The starting design is a 119-residue nanobody (VHH) that sits against a largely helical protein from Clostridiaceae, annotated as a transporter and possibly representing one domain of it.

Target sequence: MKKRFMIEQCRRLGIIHQEESEELKQEDELNSKWLIIHNDGHKELMNDFVKFLKSTDNEEKRVAKKWLKKSIKKSNDIIKKLDAKYNDFVNDEVMNQEDERIYHMNDGAICIAYTLINIIDKSKYISKLK

Starting nanobody: QVQLVESGGGLVQPGGSLRLSCAASGFTISEYHLYWVRQAPGKGPEWLSHMFVNSDSGKYTDSVKGRFTISRDNAKNTLYLQMNSLKPDDTAVYYCVARDAVFLLDRYWGQGTQVTVSS

Folding the sequences together gives this model.
Amino acid sequence: MKKRFMIEQCRRLGIIHQEESEELKQEDELNSKWLIIHNDGHKELMNDFVKFLKSTDNEEKRVAKKWLKKSIKKSNDIIKKLDAKYNDFVNDEVMNQEDERIYHMNDGAICIAYTLINIIDKSKYISKLK
Amino acid sequence: QVQLVESGGGLVQPGGSLRLSCAASGFTISEYHLYWVRQAPGKGPEWLSHMFVNSDSGKYTDSVKGRFTISRDNAKNTLYLQMNSLKPDDTAVYYCVARDAVFLLDRYWGQGTQVTVSS
Repeated sequence: MKKRFMIEQCRRLGIIHQEESEELKQEDELNSKWLIIHNDGHKELMNDFVKFLKSTDNEEKRVAKKWLKKSIKKSNDIIKKLDAKYNDFVNDEVMNQEDERIYHMNDGAICIAYTLINIIDKSKYISKLK
Repeated sequence: QVQLVESGGGLVQPGGSLRLSCAASGFTISEYHLYWVRQAPGKGPEWLSHMFVNSDSGKYTDSVKGRFTISRDNAKNTLYLQMNSLKPDDTAVYYCVARDAVFLLDRYWGQGTQVTVSS
């Protein structure tokens, strides 16, 4: 795996996600603001991943994938705790805005981390990245 | 080819129940944000309920909260809407929508299924 290629993919995705977030601000849909936070989760994970890639000379696929899988597990654990705290069938509590932000940031991080693994493995065609 | 196909609509009396299904093909619904949207005659689309990709719980607009339940079966690649305590105001075409969780402007719509609540 060439780390310069992965850094460039993260840069291109960041541009796409920024443009999406600007368009989402103009849409009248249920929870559009949380979709913008989801894209912020993409950006934060990709920034951390780029920092990781720059901190090591090791370009083995398994090293990069291990970092991404560890990040996925961390974010999944956070989401599971929030799901348990706000179970609609057991209690009537509505998720507060801070917890909802944390939820959507981590939801976005998971989604982009899986996408980055697929890019490393060349296991999914992504037309937007050409 | 990506496709969403709704079924389970029909005519029902006020107070009745229906269960809508949305079968997906050509993609894996567990990788998508999933929605139910309805459009009544002369009205704009109303986004009723959704499940975010990494959540097992649904969210609802106030008009259906407590009456409708969104769920998914990943093994069958199918989204569901259980509709209870139906009212005449629930009469609409119901659509399922799948939103890409990485490219959030990419959405796939089903063809819709008619629900009519009438005496």

Residues are numbered sequentially along each chain, without an antibody numbering scheme. CDR3 lies against target helix residues between L13 and H42, and also reaches C111, T115, I126 and K128. CDR2 meets the target helix running from E100 to I110 and, together with framework residue W47, the target loop at E29, L30 and N31. Every structure and binding effect described here is computed, not measured. Each mutant is built on the best design so far, the incumbent, and compared with it.

If the binder is edited by L104->E, it is predicted to bind much less strongly. This CDR3 leucine rests against target L24, L35, H38 and N39. Glutamate keeps the backbone hydrogen bond to target E20 and adds hydrogen bonds to H38 and N39, but it gives up the packing and brings its negative charge close to E20. Lost nonpolar contact and charge repulsion probably outweigh the new bonds.

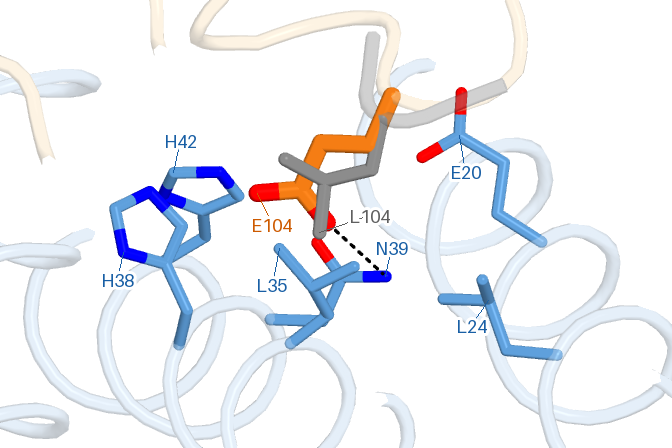
L104->E beside target E20, L24, L35, H38 and N39, with the old side chain gray, the new one orange and target residues blue. Only one of the repeated predictions is pictured each time, with dashes for its possible hydrogen bonds; the description keeps to bonds found in a majority of the models.

Next to the incumbent, the S55->D mutant is expected to bind worse. In CDR2, S55 touches target Y103 and forms a hydrogen bond with it. The aspartate lies against target Y114 instead, in a different binding pose, which suggests that the original site accommodates a negative charge poorly.

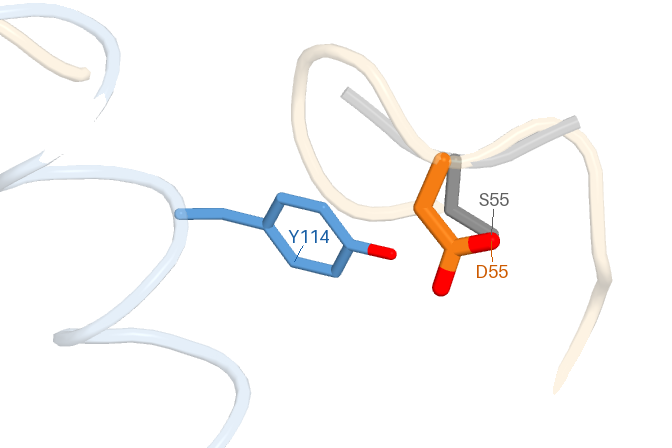
S55->D near target Y114, with the old binder laid onto the new pose.

Making D106->P lowers predicted binding. The CDR3 aspartate forms a salt bridge with target K128, a residue the proline hardly reaches, and binder L104 also loses contact with target L24. The missing charge is a likely cause, although proline may also constrain the loop unfavorably.

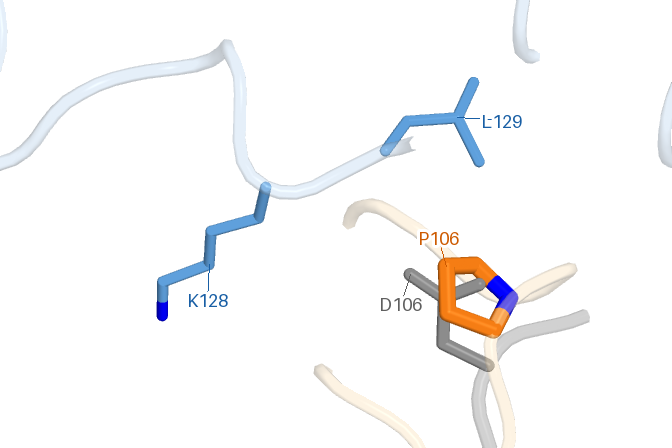
D106->P with target K128 and L129.

With R99->Q, the binder appears to hold the target less tightly in the model. This CDR3 arginine lies against target L35 and pairs with target E29. Glutamine preserves the L35 contact but cannot form the salt bridge, so the positive charge seems to be what matters.

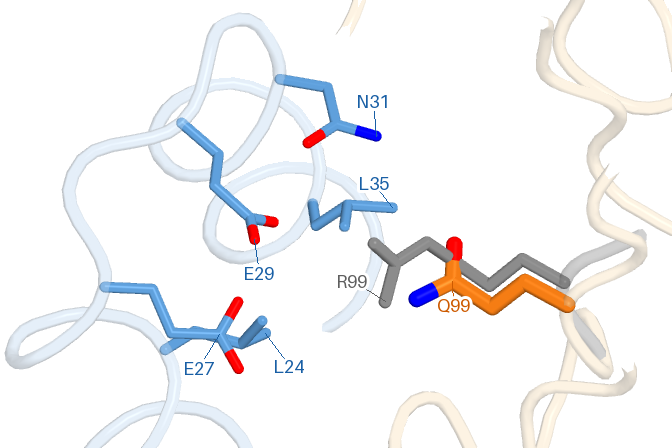
R99->Q among target L24, E27, E29, N31 and L35.

The sequence containing V53->S/K59->D/R99->N is predicted to bind far more loosely. No reliable pose emerges, so its contacts cannot be described. In the incumbent, CDR2 residue V53 only grazes the target, while K59 and R99 form salt bridges with target E100 and E29. Removing both positive charges and adding a negative one plausibly suits these acidic partners badly, but the individual effects cannot be separated.

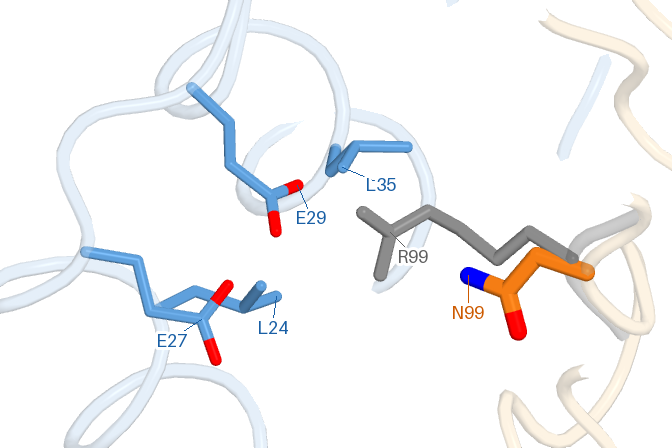
R99->N near target L24, E27, E29 and L35, with the mutant laid onto the earlier design's pose.

Editing the binder by F103->Y weakens its computed binding. The CDR3 phenylalanine nestles against target L13, I16, I126 and K128, whereas tyrosine retains only L13 and I16. The added hydroxyl apparently fits poorly in this mostly nonpolar patch.

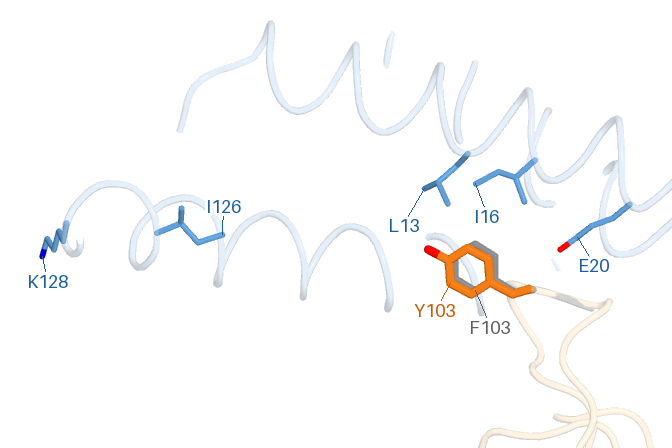
F103->Y with target L13, I16, E20, I126 and K128.

Compared with the incumbent, N54->Y/L104->H/L105->Y is predicted to bind worse. In CDR2, tyrosine 54 touches target I110, C111 and Y114 but keeps only one of the ways asparagine bonds to target D107, through its own backbone. Histidine 104 adds a hydrogen bond to target E20 but no longer lies against L24, H38 or N39, and tyrosine 105 trades target L24 for a hydrogen bond to E23. Binder A101 also loses its bond to target H42, and binder R107 its salt bridge with E29. The new contacts seem not to repay these scattered losses, though no single mutation can be blamed.

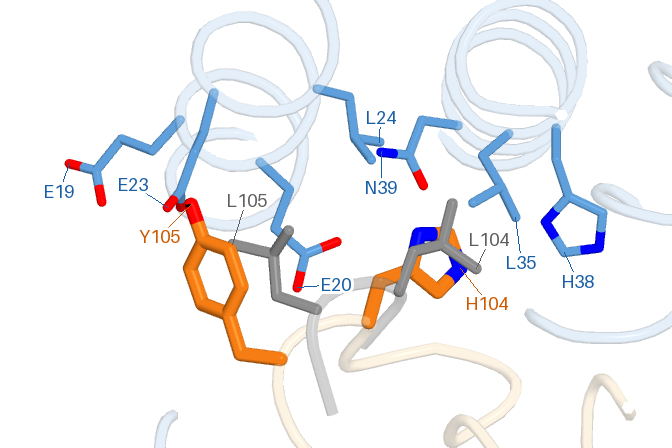
L104->H and L105->Y with target E19, E20, E23, L24, L35, H38 and N39.

With S57->Y/L105->R/R107->K, predicted binding goes up. In CDR2, S57 scarcely meets the target, but tyrosine reaches target F89, M95, E100, Y103 and H104 and forms a hydrogen bond with E100. In CDR3, L105 lay against target E20, E23 and L24, and arginine there forms salt bridges with E19 and E23. Lysine 107 keeps the salt bridge to target E29 but loses the one to E27. Filling an unused surface and matching an acidic patch are both plausible contributions, though neither is isolated. All three mutations are carried forward in the new incumbent.

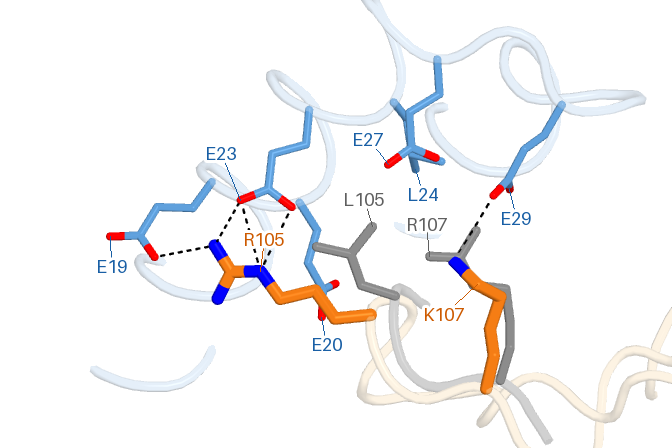
L105->R and R107->K with target E19, E20, E23, L24, E27 and E29.

With Y57->F/F103->L/L104->I, the binder is modelled as binding less tightly. Phenylalanine 57 lacks the hydroxyl that bonds to target E100 and only brushes M95 and Y103. Leucine 103 keeps target I16 and K128 but misses L13 and I126, while isoleucine 104 exchanges target L35 for L24. Reduced contact at binder positions 57 and 103 could explain the result, but the mutations are only tested together.

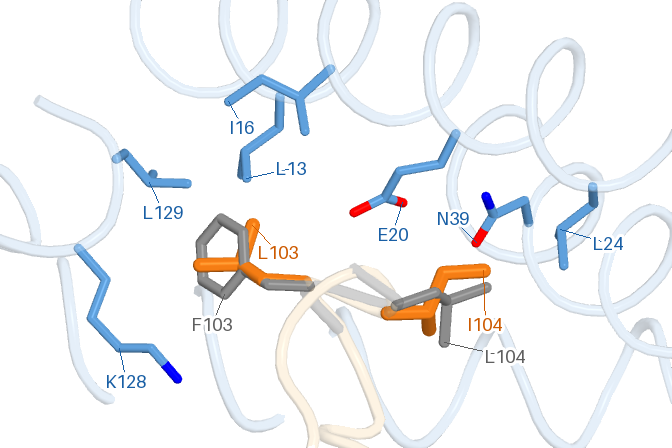
F103->L and L104->I with target L13, I16, E20, L24, N39, K128 and L129.

The sequence containing Y35->F is expected to bind more loosely. This CDR1 position makes only glancing contact with target L35 either way, and loses a faint one with L30, which explains little. The effect may be indirect, since binder H50, F52 and Y57 lose contact with target L35, N31 and H104, respectively.

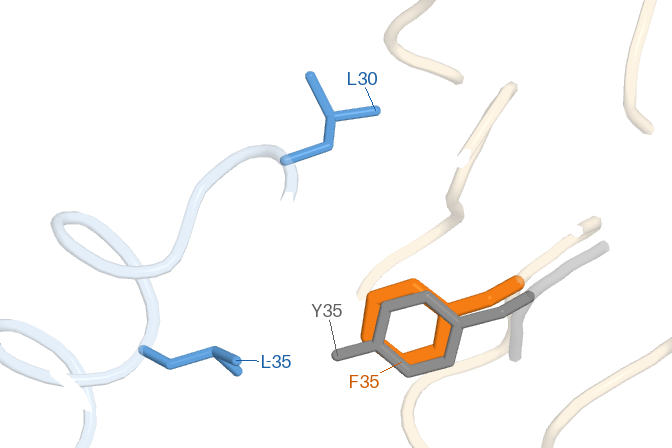
Y35->F near target L30 and L35.

If the binder is edited by H33->R/S55->G/R99->S, it is predicted to bind much less strongly. In CDR1, arginine 33 keeps target L35 and exchanges contact with H38 for a salt bridge to D107. Glycine 55 gives up the hydrogen bond to target Y103, and serine 99 makes no lasting contact, losing both E29 and L35. Binder W47 and H50 also lose packing against target E29, L30 and L35. This agrees with the earlier evidence for R99, although the other mutations may contribute.

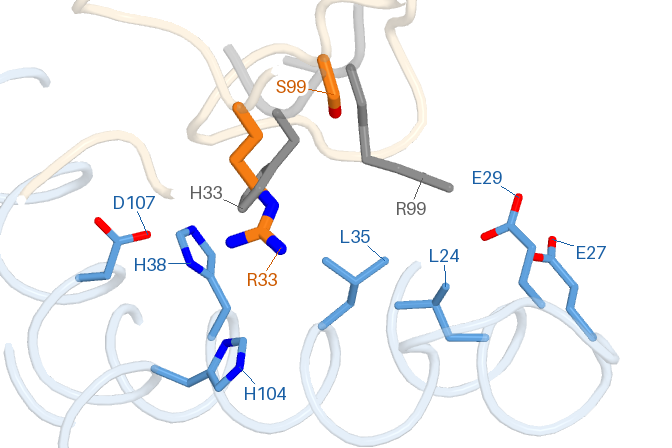
H33->R and R99->S with target L24, E27, E29, L35, H38, H104 and D107.

Next to the incumbent, the S55->V mutant is predicted to bind about equally well. Valine lies against target Y103 without the serine's hydrogen bond. That bond therefore looks dispensable, and the earlier aspartate result more likely reflects charge or the altered pose. The incumbent keeps S55.

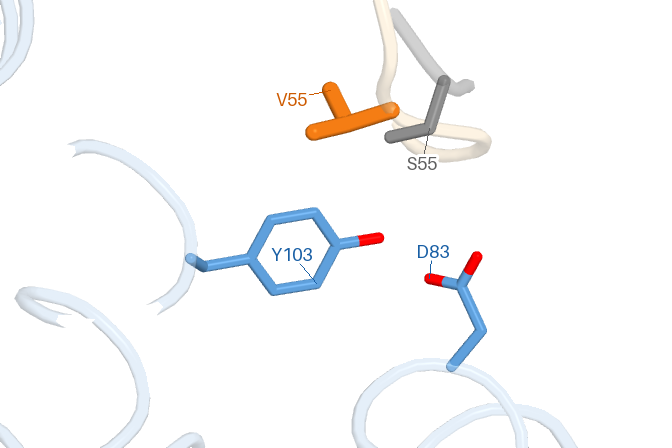
S55->V with target D83 and Y103.

Making A101->G raises computed binding. This CDR3 position keeps its backbone hydrogen bonds to target H38 and H42 while losing the methyl contact with C111. Elsewhere, binder F52 gains contact with target D107, and Y57 loses its bond to E100 and its contact with H104. These changes do not explain the gain, though glycine may let the loop settle more comfortably. G101 is carried forward.

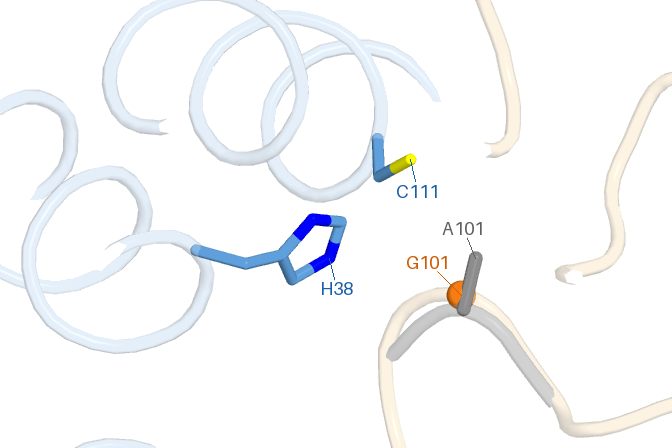
A101->G with target H38 and C111.

With G58->A, the binder appears to bind more tightly in the prediction. Neither residue at this CDR2 position makes sustained contact with the target. Binder H33 gains a hydrogen bond to target H38, V53 gains a backbone bond to D107, and F52 shifts from target W34 and D107 to Y103. Alanine may steady the loop and so act indirectly. A58 joins the incumbent.

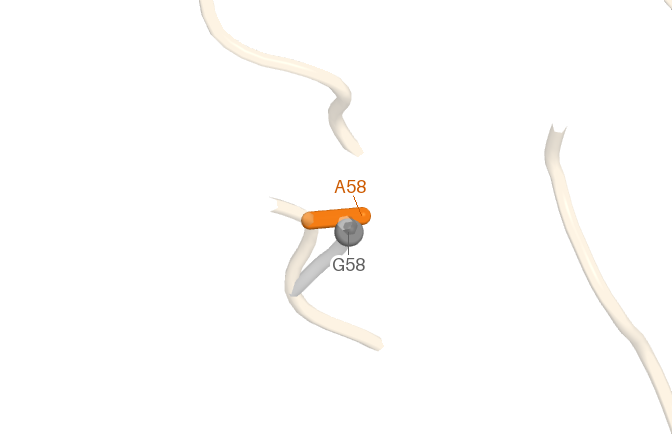
G58->A, with no target residue close enough to be drawn.

The sequence containing F52->M/S55->G/Y57->I has roughly unchanged predicted binding. In CDR2, methionine 52 keeps target Y103 and H104 and exchanges N31 for D107, while glycine 55 loses the hydrogen bond to Y103. Isoleucine 57 gives up target F89, E100 and H104, but touches D83, Y86, M95 and Y103 and bonds to Y103 through its backbone. Binder D56 gains a backbone bond to target D83, though their like charges come close. Gains and losses seem to balance, and the incumbent stays.

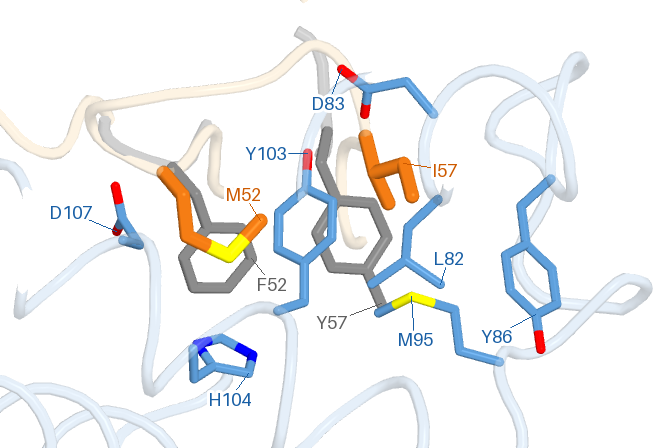
F52->M and Y57->I with target L82, D83, Y86, M95, Y103, H104 and D107.

The best design overall carries S57->Y/G58->A/A101->G/L105->R/R107->K. It has a confidently modelled interface and is predicted to bind far better than the starting nanobody.

Final sequence: QVQLVESGGGLVQPGGSLRLSCAASGFTISEYHLYWVRQAPGKGPEWLSHMFVNSDYAKYTDSVKGRFTISRDNAKNTLYLQMNSLKPDDTAVYYCVARDGVFLRDKYWGQGTQVTVSS

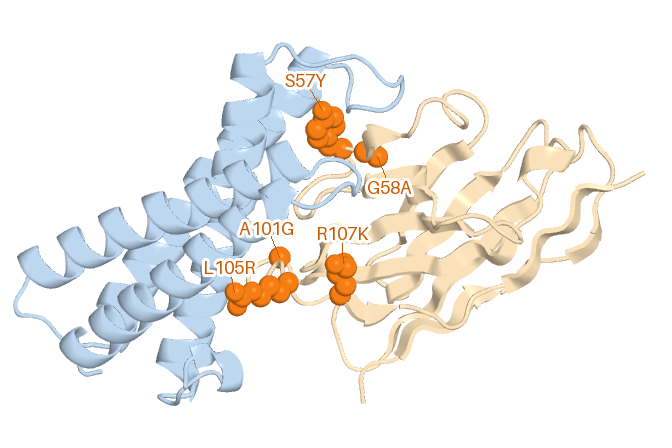
The whole final complex, with the target pale blue, the binder pale orange and side chains that differ from the start shown as orange spheres.

The predictions favor a binder that meets this target's glutamates with positive charge and its nonpolar patches with well-fitted hydrophobic side chains. In CDR3, mutations tested alone support arginine at 99 for target E29, aspartate at 106 for target K128, phenylalanine at 103 for target L13, I16 and I126, and leucine at 104 beside target L35, H38 and N39. Glycine is preferred to alanine at 101, where the backbone bonds to target H38 and H42. Arginine at 105, facing target E19 and E23, is supported only in combination, as is lysine at 107.

In CDR2, the favored design keeps N54 bonded to target D107 and K59 paired with target E100, although neither is tested alone. Position 57 appears to suit a side chain that reaches target M95 and Y103, with tyrosine retained and isoleucine tolerated alongside other changes. Position 55 accepts small, uncharged serine or valine. Alanine at 58 and tyrosine at CDR1 position 35 are favored despite little or no direct contact. The predictions argue against acidic residues at binder positions 55 and 104, an added hydroxyl at 103, proline at 106, and loss of the positive charge at 99.